The target is the SRCR domain of human scavenger receptor cysteine-rich domain-containing protein SCART1.

Target sequence: LRLREGQSRCDGRVEVSLDGVWGRVLDDAWDLRGAGVVCRQLGCRGAQQAYDAPAPSRGSVQVALSRVRCLGTETRLTQCNVSATLQEPAGTSRDAGVVCS

Starting nanobody, numbered sequentially along the chain: EVQLVESGGGLVQPGGSLRLSCAASGRTDNILAMAWFRQAPGQEREFVAGILSRSGLKLYADSVRGRFTNSRDNSKNTLYLQMNSLRAEDTAVYYCAAVLVIDFDDSSGPELEIYWGQGTLVTVSS

Here is the predicted structure of the unmutated complex.
Amino acid sequence: LRLREGQSRCDGRVEVSLDGVWGRVLDDAWDLRGAGVVCRQLGCRGAQQAYDAPAPSRGSVQVALSRVRCLGTETRLTQCNVSATLQEPAGTSRDAGVVCS
Amino acid sequence: EVQLVESGGGLVQPGGSLRLSCAASGRTDNILAMAWFRQAPGQEREFVAGILSRSGLKLYADSVRGRFTNSRDNSKNTLYLQMNSLRAEDTAVYYCAAVLVIDFDDSSGPELEIYWGQGTLVTVSS
């Protein structure tokens, strides 16, 4: 798990490691519960913000979590209710972002 | 270099079943995922189902969840797609795909390359 394009180690666009490849997290219904799991997993403090981040440069095939629903108590993001995909939908959605405290 | 050969397509009535196979050969050691895509006339190629190689995680498009089941025989590098309860909208050319990791770029992550089979036609018609 890592954050990209942020001002610090504890804010930015969420990426998750899937089989050794960095996957995106698509912003379908991204909320503070998911953001909180991310912040705790990284050793940052709690989540201050969950936001829509611009999608990175596109390829023809991308590994991504297409749906993430967290209770908020999980210790790792991949323990949430997740779905994955190899193809981003047409009209490119936005990615999940976090700001930790 | 990876070569993919699909088989099992054909004509079937609505409600019927087919099983597709895809045999991978060549340099298969860097495959991240094997997957099925399909393309109906006048449509863009769409993802159907896939399997990540290391974890075995199975992925399905919402349109086929519950009706299609993919599986992989790791010893033979063969991907299967069991299609049940077929509908007219499932008519398409089905392609096997292998997704490989080419190289790593720390700033943008690994680049992925996809190899395609020649496709196998599935027609669902009464």

Nothing here was tested at the bench: all structures and all effects on binding are a model's predictions.

We begin with F104Y+G109F, and predicted affinity increases. Binder position 104 makes no steady contact with either ring. But where Gly109 in CDR3 offered no side chain, Phe109 lies against the target's Glu15, Trp22, Gly23, Arg24, Pro56 and Gln62. Burying that ring probably explains the gain, although the mutations arrive together. This design becomes the parent sequence.

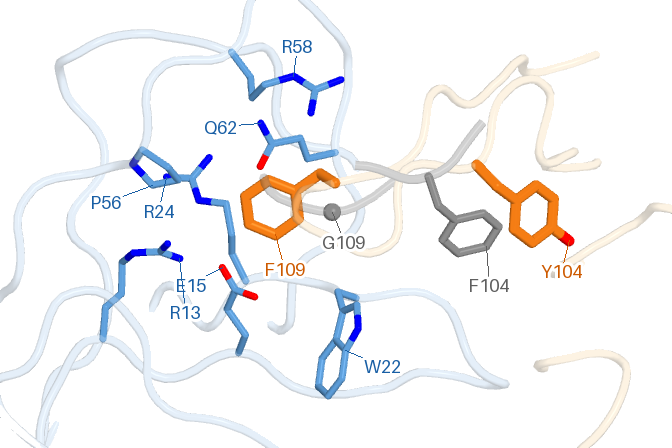
G109F and F104Y near target Glu15, Trp22, Arg24 and Pro56, with old side chains gray, new ones orange and target residues blue. Dashes in these pictures mark polar contacts in a single prediction; the text goes by what most predictions agree on, which may be fewer bonds.

Next is I114Y, also in CDR3, and predicted binding is much stronger. Ile114 simply rested against target Leu86. Tyr114 hydrogen-bonds to the target's Gln62 and the backbone of Leu86, so a long ring with a polar tip seems well suited to reaching both loops. We carry it forward in the parent sequence.

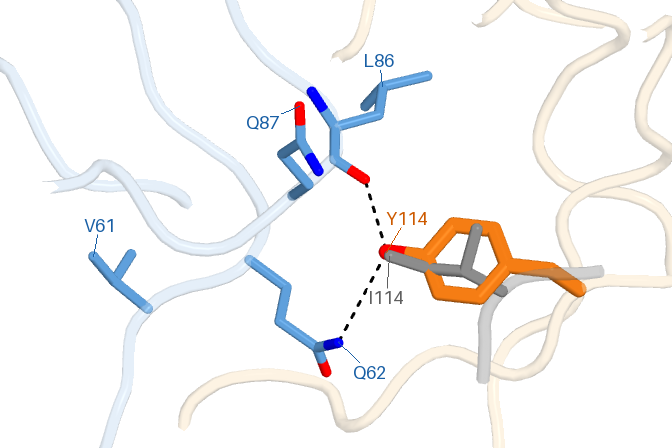
I114Y with target Val61, Gln62, Leu86 and Gln87.

In CDR2, L52V is disfavored by the calculation. Leu52 touches both Leu18 and Asp19 of the target, while the shorter valine reaches only Asp19, suggesting a lost hydrophobic contact. The bond from binder Tyr114 to target Gln62 also disappears. We keep leucine.

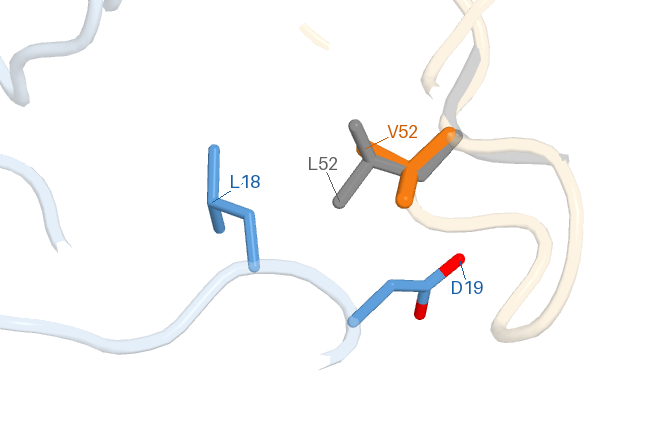
L52V beside target Leu18 and Asp19.

S55H+Y114S is predicted to destabilize the complex considerably. In CDR2, His55 still hydrogen-bonds to target Asp19 but lacks the backbone bond Ser55 made. Ser114 trades tyrosine's partners for target Ser60 and the Val61 backbone, and the nanobody shifts. A small hydroxyl side chain apparently cannot stand in for tyrosine, though either mutation may contribute.

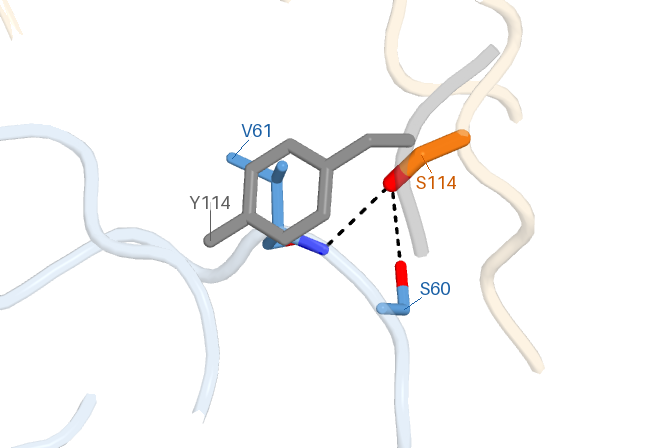
Y114S near target Ser60 and Val61, with the old binder overlaid on the new pose.

With L52I+Y114F, predicted affinity decreases sharply. Ile52, like valine, loses target Leu18. Phe114 keeps the ring but has no hydroxyl, and it hardly grazes target Gln62 and Leu86. That points to the value of tyrosine's hydrogen bonds, but we cannot separate the two losses.

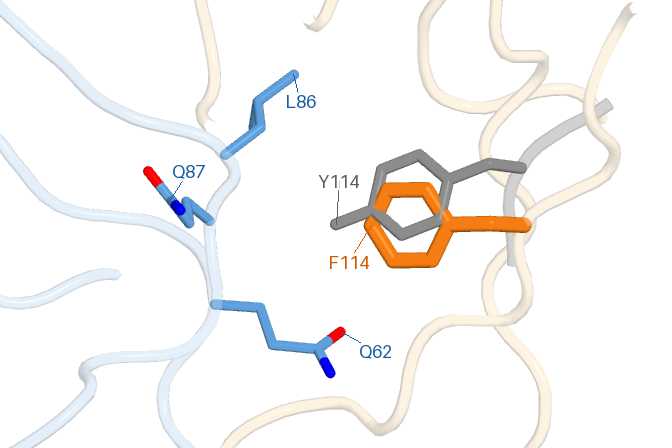
Y114F with target Gln62, Leu86 and Gln87.

For V101T+L112M, both in CDR3, predicted binding is weaker. The more polar Thr101 nearly loses the contact Val101 had with the target's hydrophobic Val21. Met112 preserves leucine's contacts with target Gln62 and Val63 but gives up Leu86, and binder Tyr114 loses its bond to Gln62. Both mutations plausibly loosen nonpolar packing.

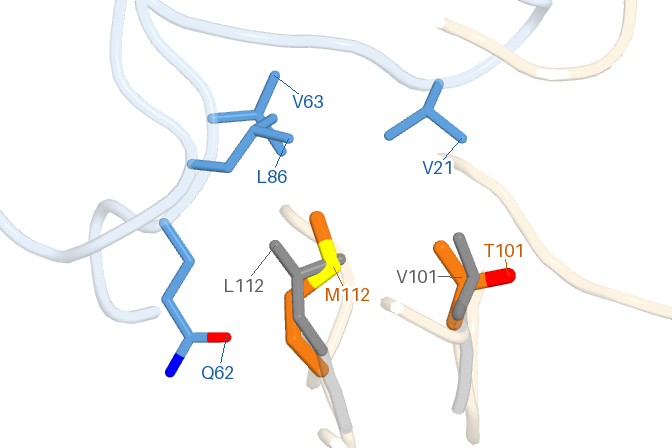
L112M and V101T with target Val21, Gln62, Val63 and Leu86.

The calculation strongly disfavors F109Y+L112V. Tyr109 gains hydrogen bonds to target Arg13 and Glu15 but loses phenylalanine's packing against Trp22, Gly23, Arg24 and Pro56. Val112 still touches target Gln62, without leucine's backbone bond or its reach to Val63 and Leu86. The new polar contacts evidently do not repay these combined losses.

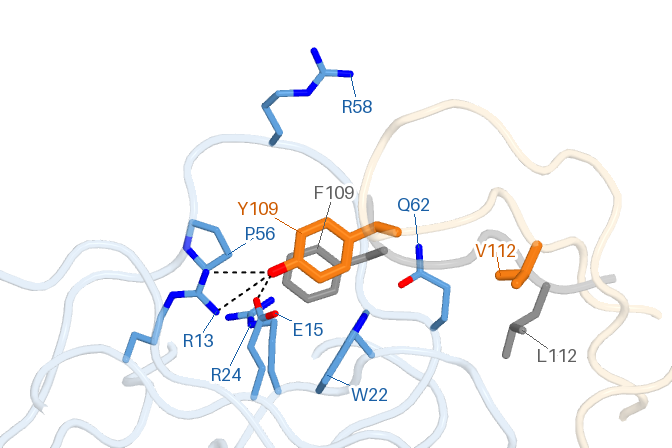
F109Y and L112V with target Arg13, Glu15, Trp22, Arg24 and Gln62.

S53D, in CDR2, leaves predicted affinity essentially unchanged. Ser53 makes a backbone hydrogen bond with target Asp19, whereas Asp53 only brushes that residue. We might expect a cost from this, or from neighboring negative charges, and the contacts do not explain its absence. Serine stays.

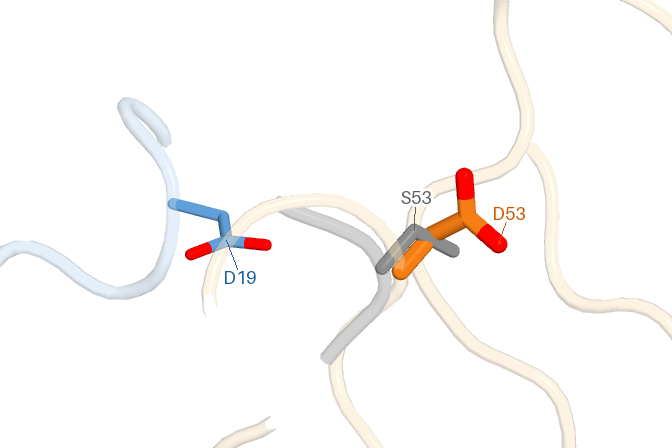
S53D next to target Asp19.

Predicted binding is far weaker with S55T+L112F. Thr55 retains serine's hydrogen bonds to target Asp19 and adds packing, so suspicion falls on Phe112, which loses the backbone bond to target Gln62 and the contact with Leu86. The ring may fit poorly here. Farther away, the salt bridge between framework Asp62 and target Arg67 breaks too.

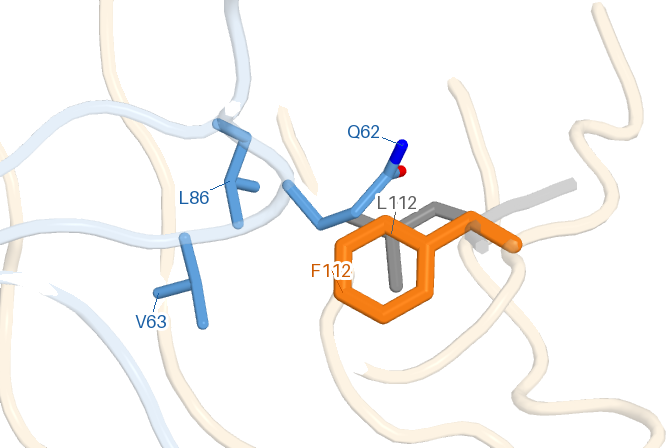
L112F with target Gln62, Val63 and Leu86.

Y104S+P110A is about neutral in the calculation. In the current parent sequence, Tyr104 touches target Val21 and hydrogen-bonds to the Trp22 backbone, while Pro110, also in CDR3, sits against target Val21 and Val63. Serine and alanine surrender most of this, so those contacts appear dispensable. Neither mutation is retained.

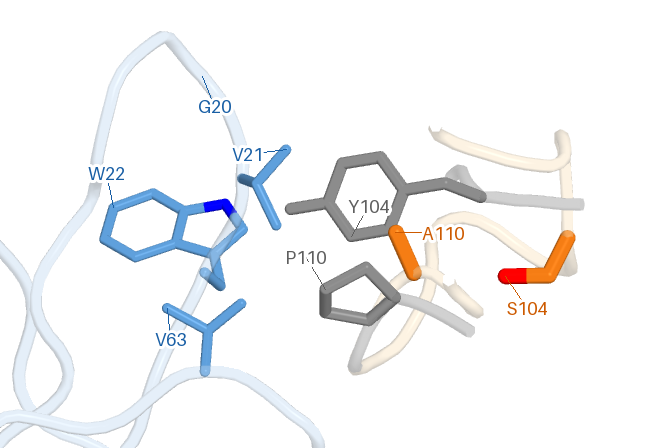
P110A and Y104S near target Gly20, Val21, Trp22 and Val63.

L32S+L112N is predicted to destabilize the complex severely. No reliable pose emerges, so we can reason only from what is removed. Leu32 in CDR1 covered target Val21, and Leu112 lay against target Val63 and Leu86. Small polar residues are probably poor partners for such greasy surfaces.

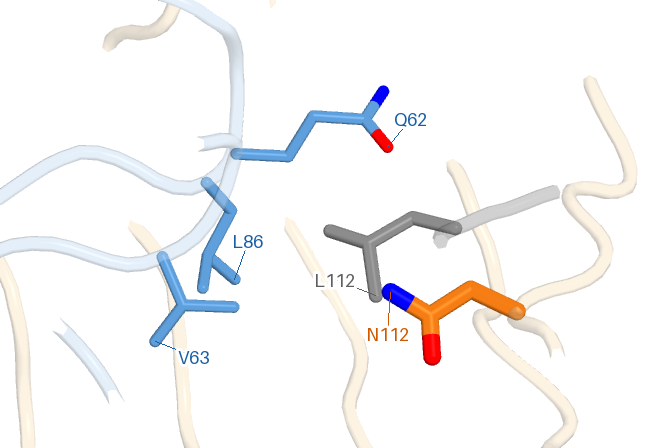
L112N by target Gln62, Val63 and Leu86, with the variant overlaid on the earlier pose.

With Y114V alone, predicted affinity decreases steeply. Val114 touches target Leu86, much as isoleucine did, but cannot hydrogen-bond through its side chain. Framework Phe37 and Phe47 also rearrange their contacts along the target. This single mutation shows cleanly how much the predicted interface relies on Tyr114.

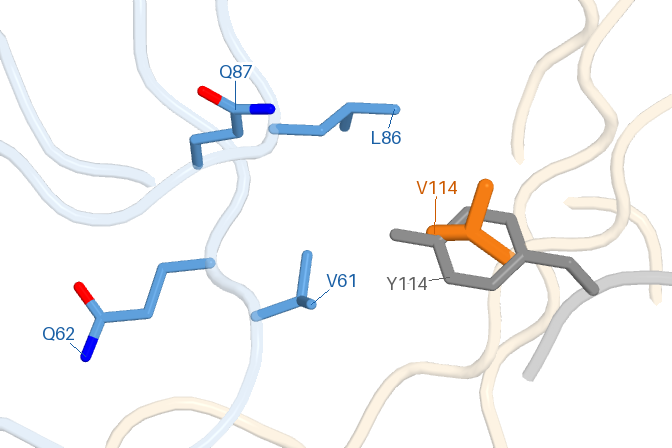
Y114V with target Val61, Gln62, Leu86 and Gln87.

L52R+Y104F is heavily disfavored, and the model cannot place the nanobody with confidence. Phe104 lacks the hydroxyl for bonding to the target's Trp22 backbone, but an earlier design lost that bond harmlessly. The likelier cause is Arg52, a long, charged residue where leucine nestled against target Leu18 and Asp19.

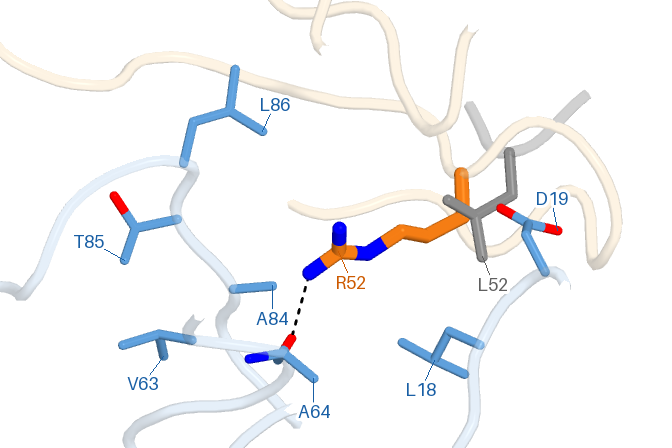
L52R amid target Leu18, Asp19, Val63, Ala84 and Leu86.

For L59G+Y104H+P110R+Y114Q, predicted binding is much weaker. Gly59 in CDR2 forfeits leucine's packing on target Ala84 and Leu86, and His104 finds no steady partner. Arg110 swaps proline's nonpolar contacts for a bond to the target's Gly20 backbone, while Gln114 merely touches target Val61. The pose moves, and no single mutation can be blamed.

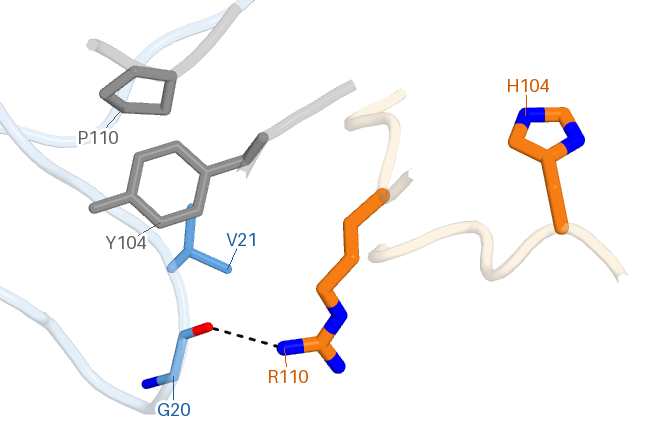
P110R and Y104H near target Gly20 and Val21, with the old binder overlaid on the new pose.

P110E+L112P brings a large decrease in predicted affinity, with no dependable pose. Glu110 puts a charge where proline met target Val21 and Val63. Pro112 restricts the backbone and has no amide hydrogen, which may disrupt the backbone bond Leu112 made with target Gln62.

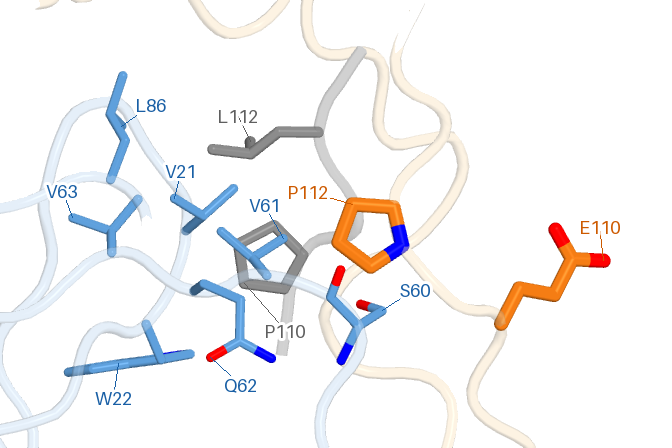
L112P and P110E with target Val21, Gln62, Val63 and Leu86.

The combination L32E+S55H+L57F+P110K is predicted to destabilize the complex greatly, and its placement is again uncertain. Glu32 and Lys110 replace nonpolar neighbors of target Val21 with charges, a plausible penalty. His55 and Phe57 also add bulk where CDR2 met target Asp19 and Thr78, so the cause remains open.

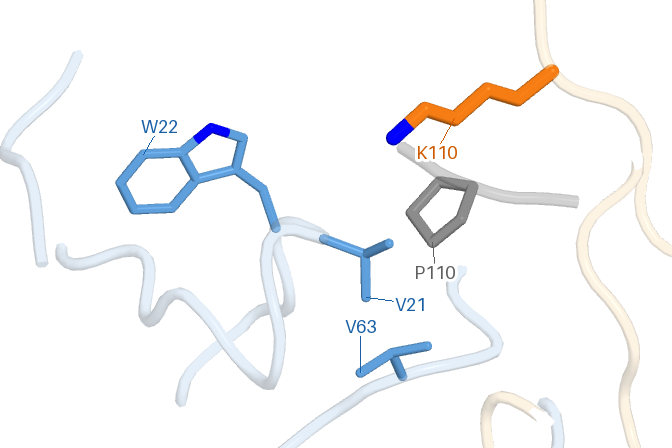
P110K near target Val21, Trp22 and Val63, with the variant overlaid on the earlier pose.

With R54K+L57M+S108E+E111D, predicted affinity increases. In CDR2, Lys54 keeps arginine's contacts with target Asp19, and the flexible Met57 reaches target Leu18 as well as Thr78. In CDR3, Glu108 only skims target Arg2 and Trp22, where serine had no steady contact. Glu111 scarcely touched target Gln62, but Asp111 forms a salt bridge with target Arg58, which binder Phe109 and Pro110 now engage too. That bridge and the added packing are likely contributors, though neither is isolated. All four mutations are kept.

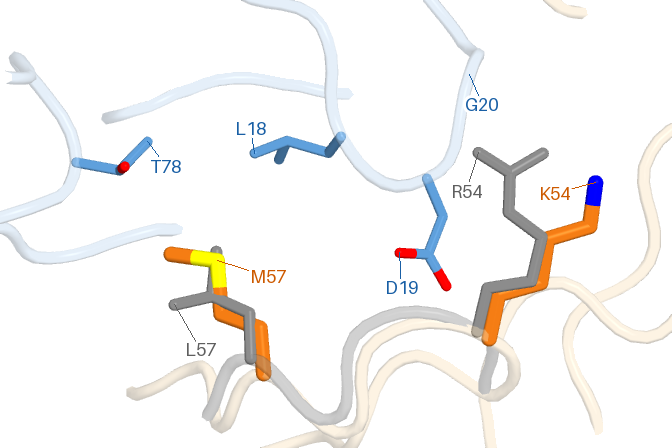
R54K and L57M with target Leu18, Asp19, Gly20 and Thr78.

This is the best design overall, carrying R54K+L57M+F104Y+S108E+G109F+E111D+I114Y. Its modelled interface is confident, and its predicted binding is far stronger than that of the starting nanobody.

Final sequence: EVQLVESGGGLVQPGGSLRLSCAASGRTDNILAMAWFRQAPGQEREFVAGILSKSGMKLYADSVRGRFTNSRDNSKNTLYLQMNSLRAEDTAVYYCAAVLVIDYDDSEFPDLEYYWGQGTLVTVSS

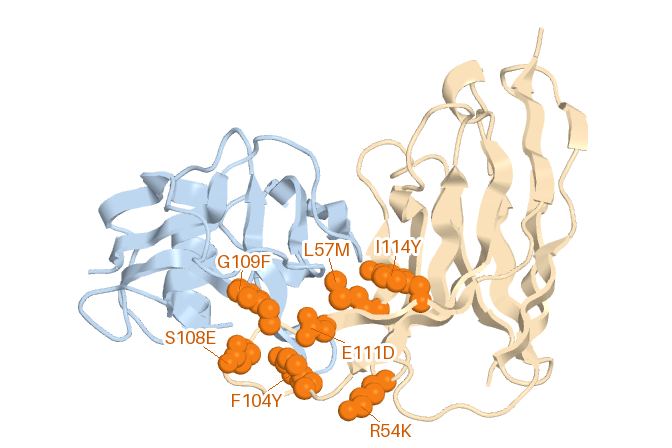
The whole final complex, with the target pale blue, the binder pale orange and side chains that differ from the start as orange spheres.

So what does this target want? The predictions most clearly favor tyrosine at binder position 114, hydrogen-bonding to target Gln62 and the Leu86 backbone, and leucine at 52, reaching target Leu18. With evidence from combined mutations only, they also favor phenylalanine at 109 against target Trp22, Arg24 and Pro56, leucine at 112 beside target Gln62 and Val63, aspartate at 111 facing target Arg58, and methionine at 57 by target Leu18 and Thr78.

Around these positions, the favored designs keep nonpolar Leu32 and Val101 on target Val21, and Ser55 bonded to target Asp19. They also keep Leu59 and framework Phe37, Phe47, Asp62 and Arg65 along the target's Asn81 to Gln87 stretch. Binder positions 53, 104 and 110 tolerate some substitutions without gain. The predictions advise against replacing Tyr114 or shortening Leu52 and, less directly, against replacing Leu112, adding a hydroxyl to Phe109, or putting polar or charged side chains against target Val21 and Val63.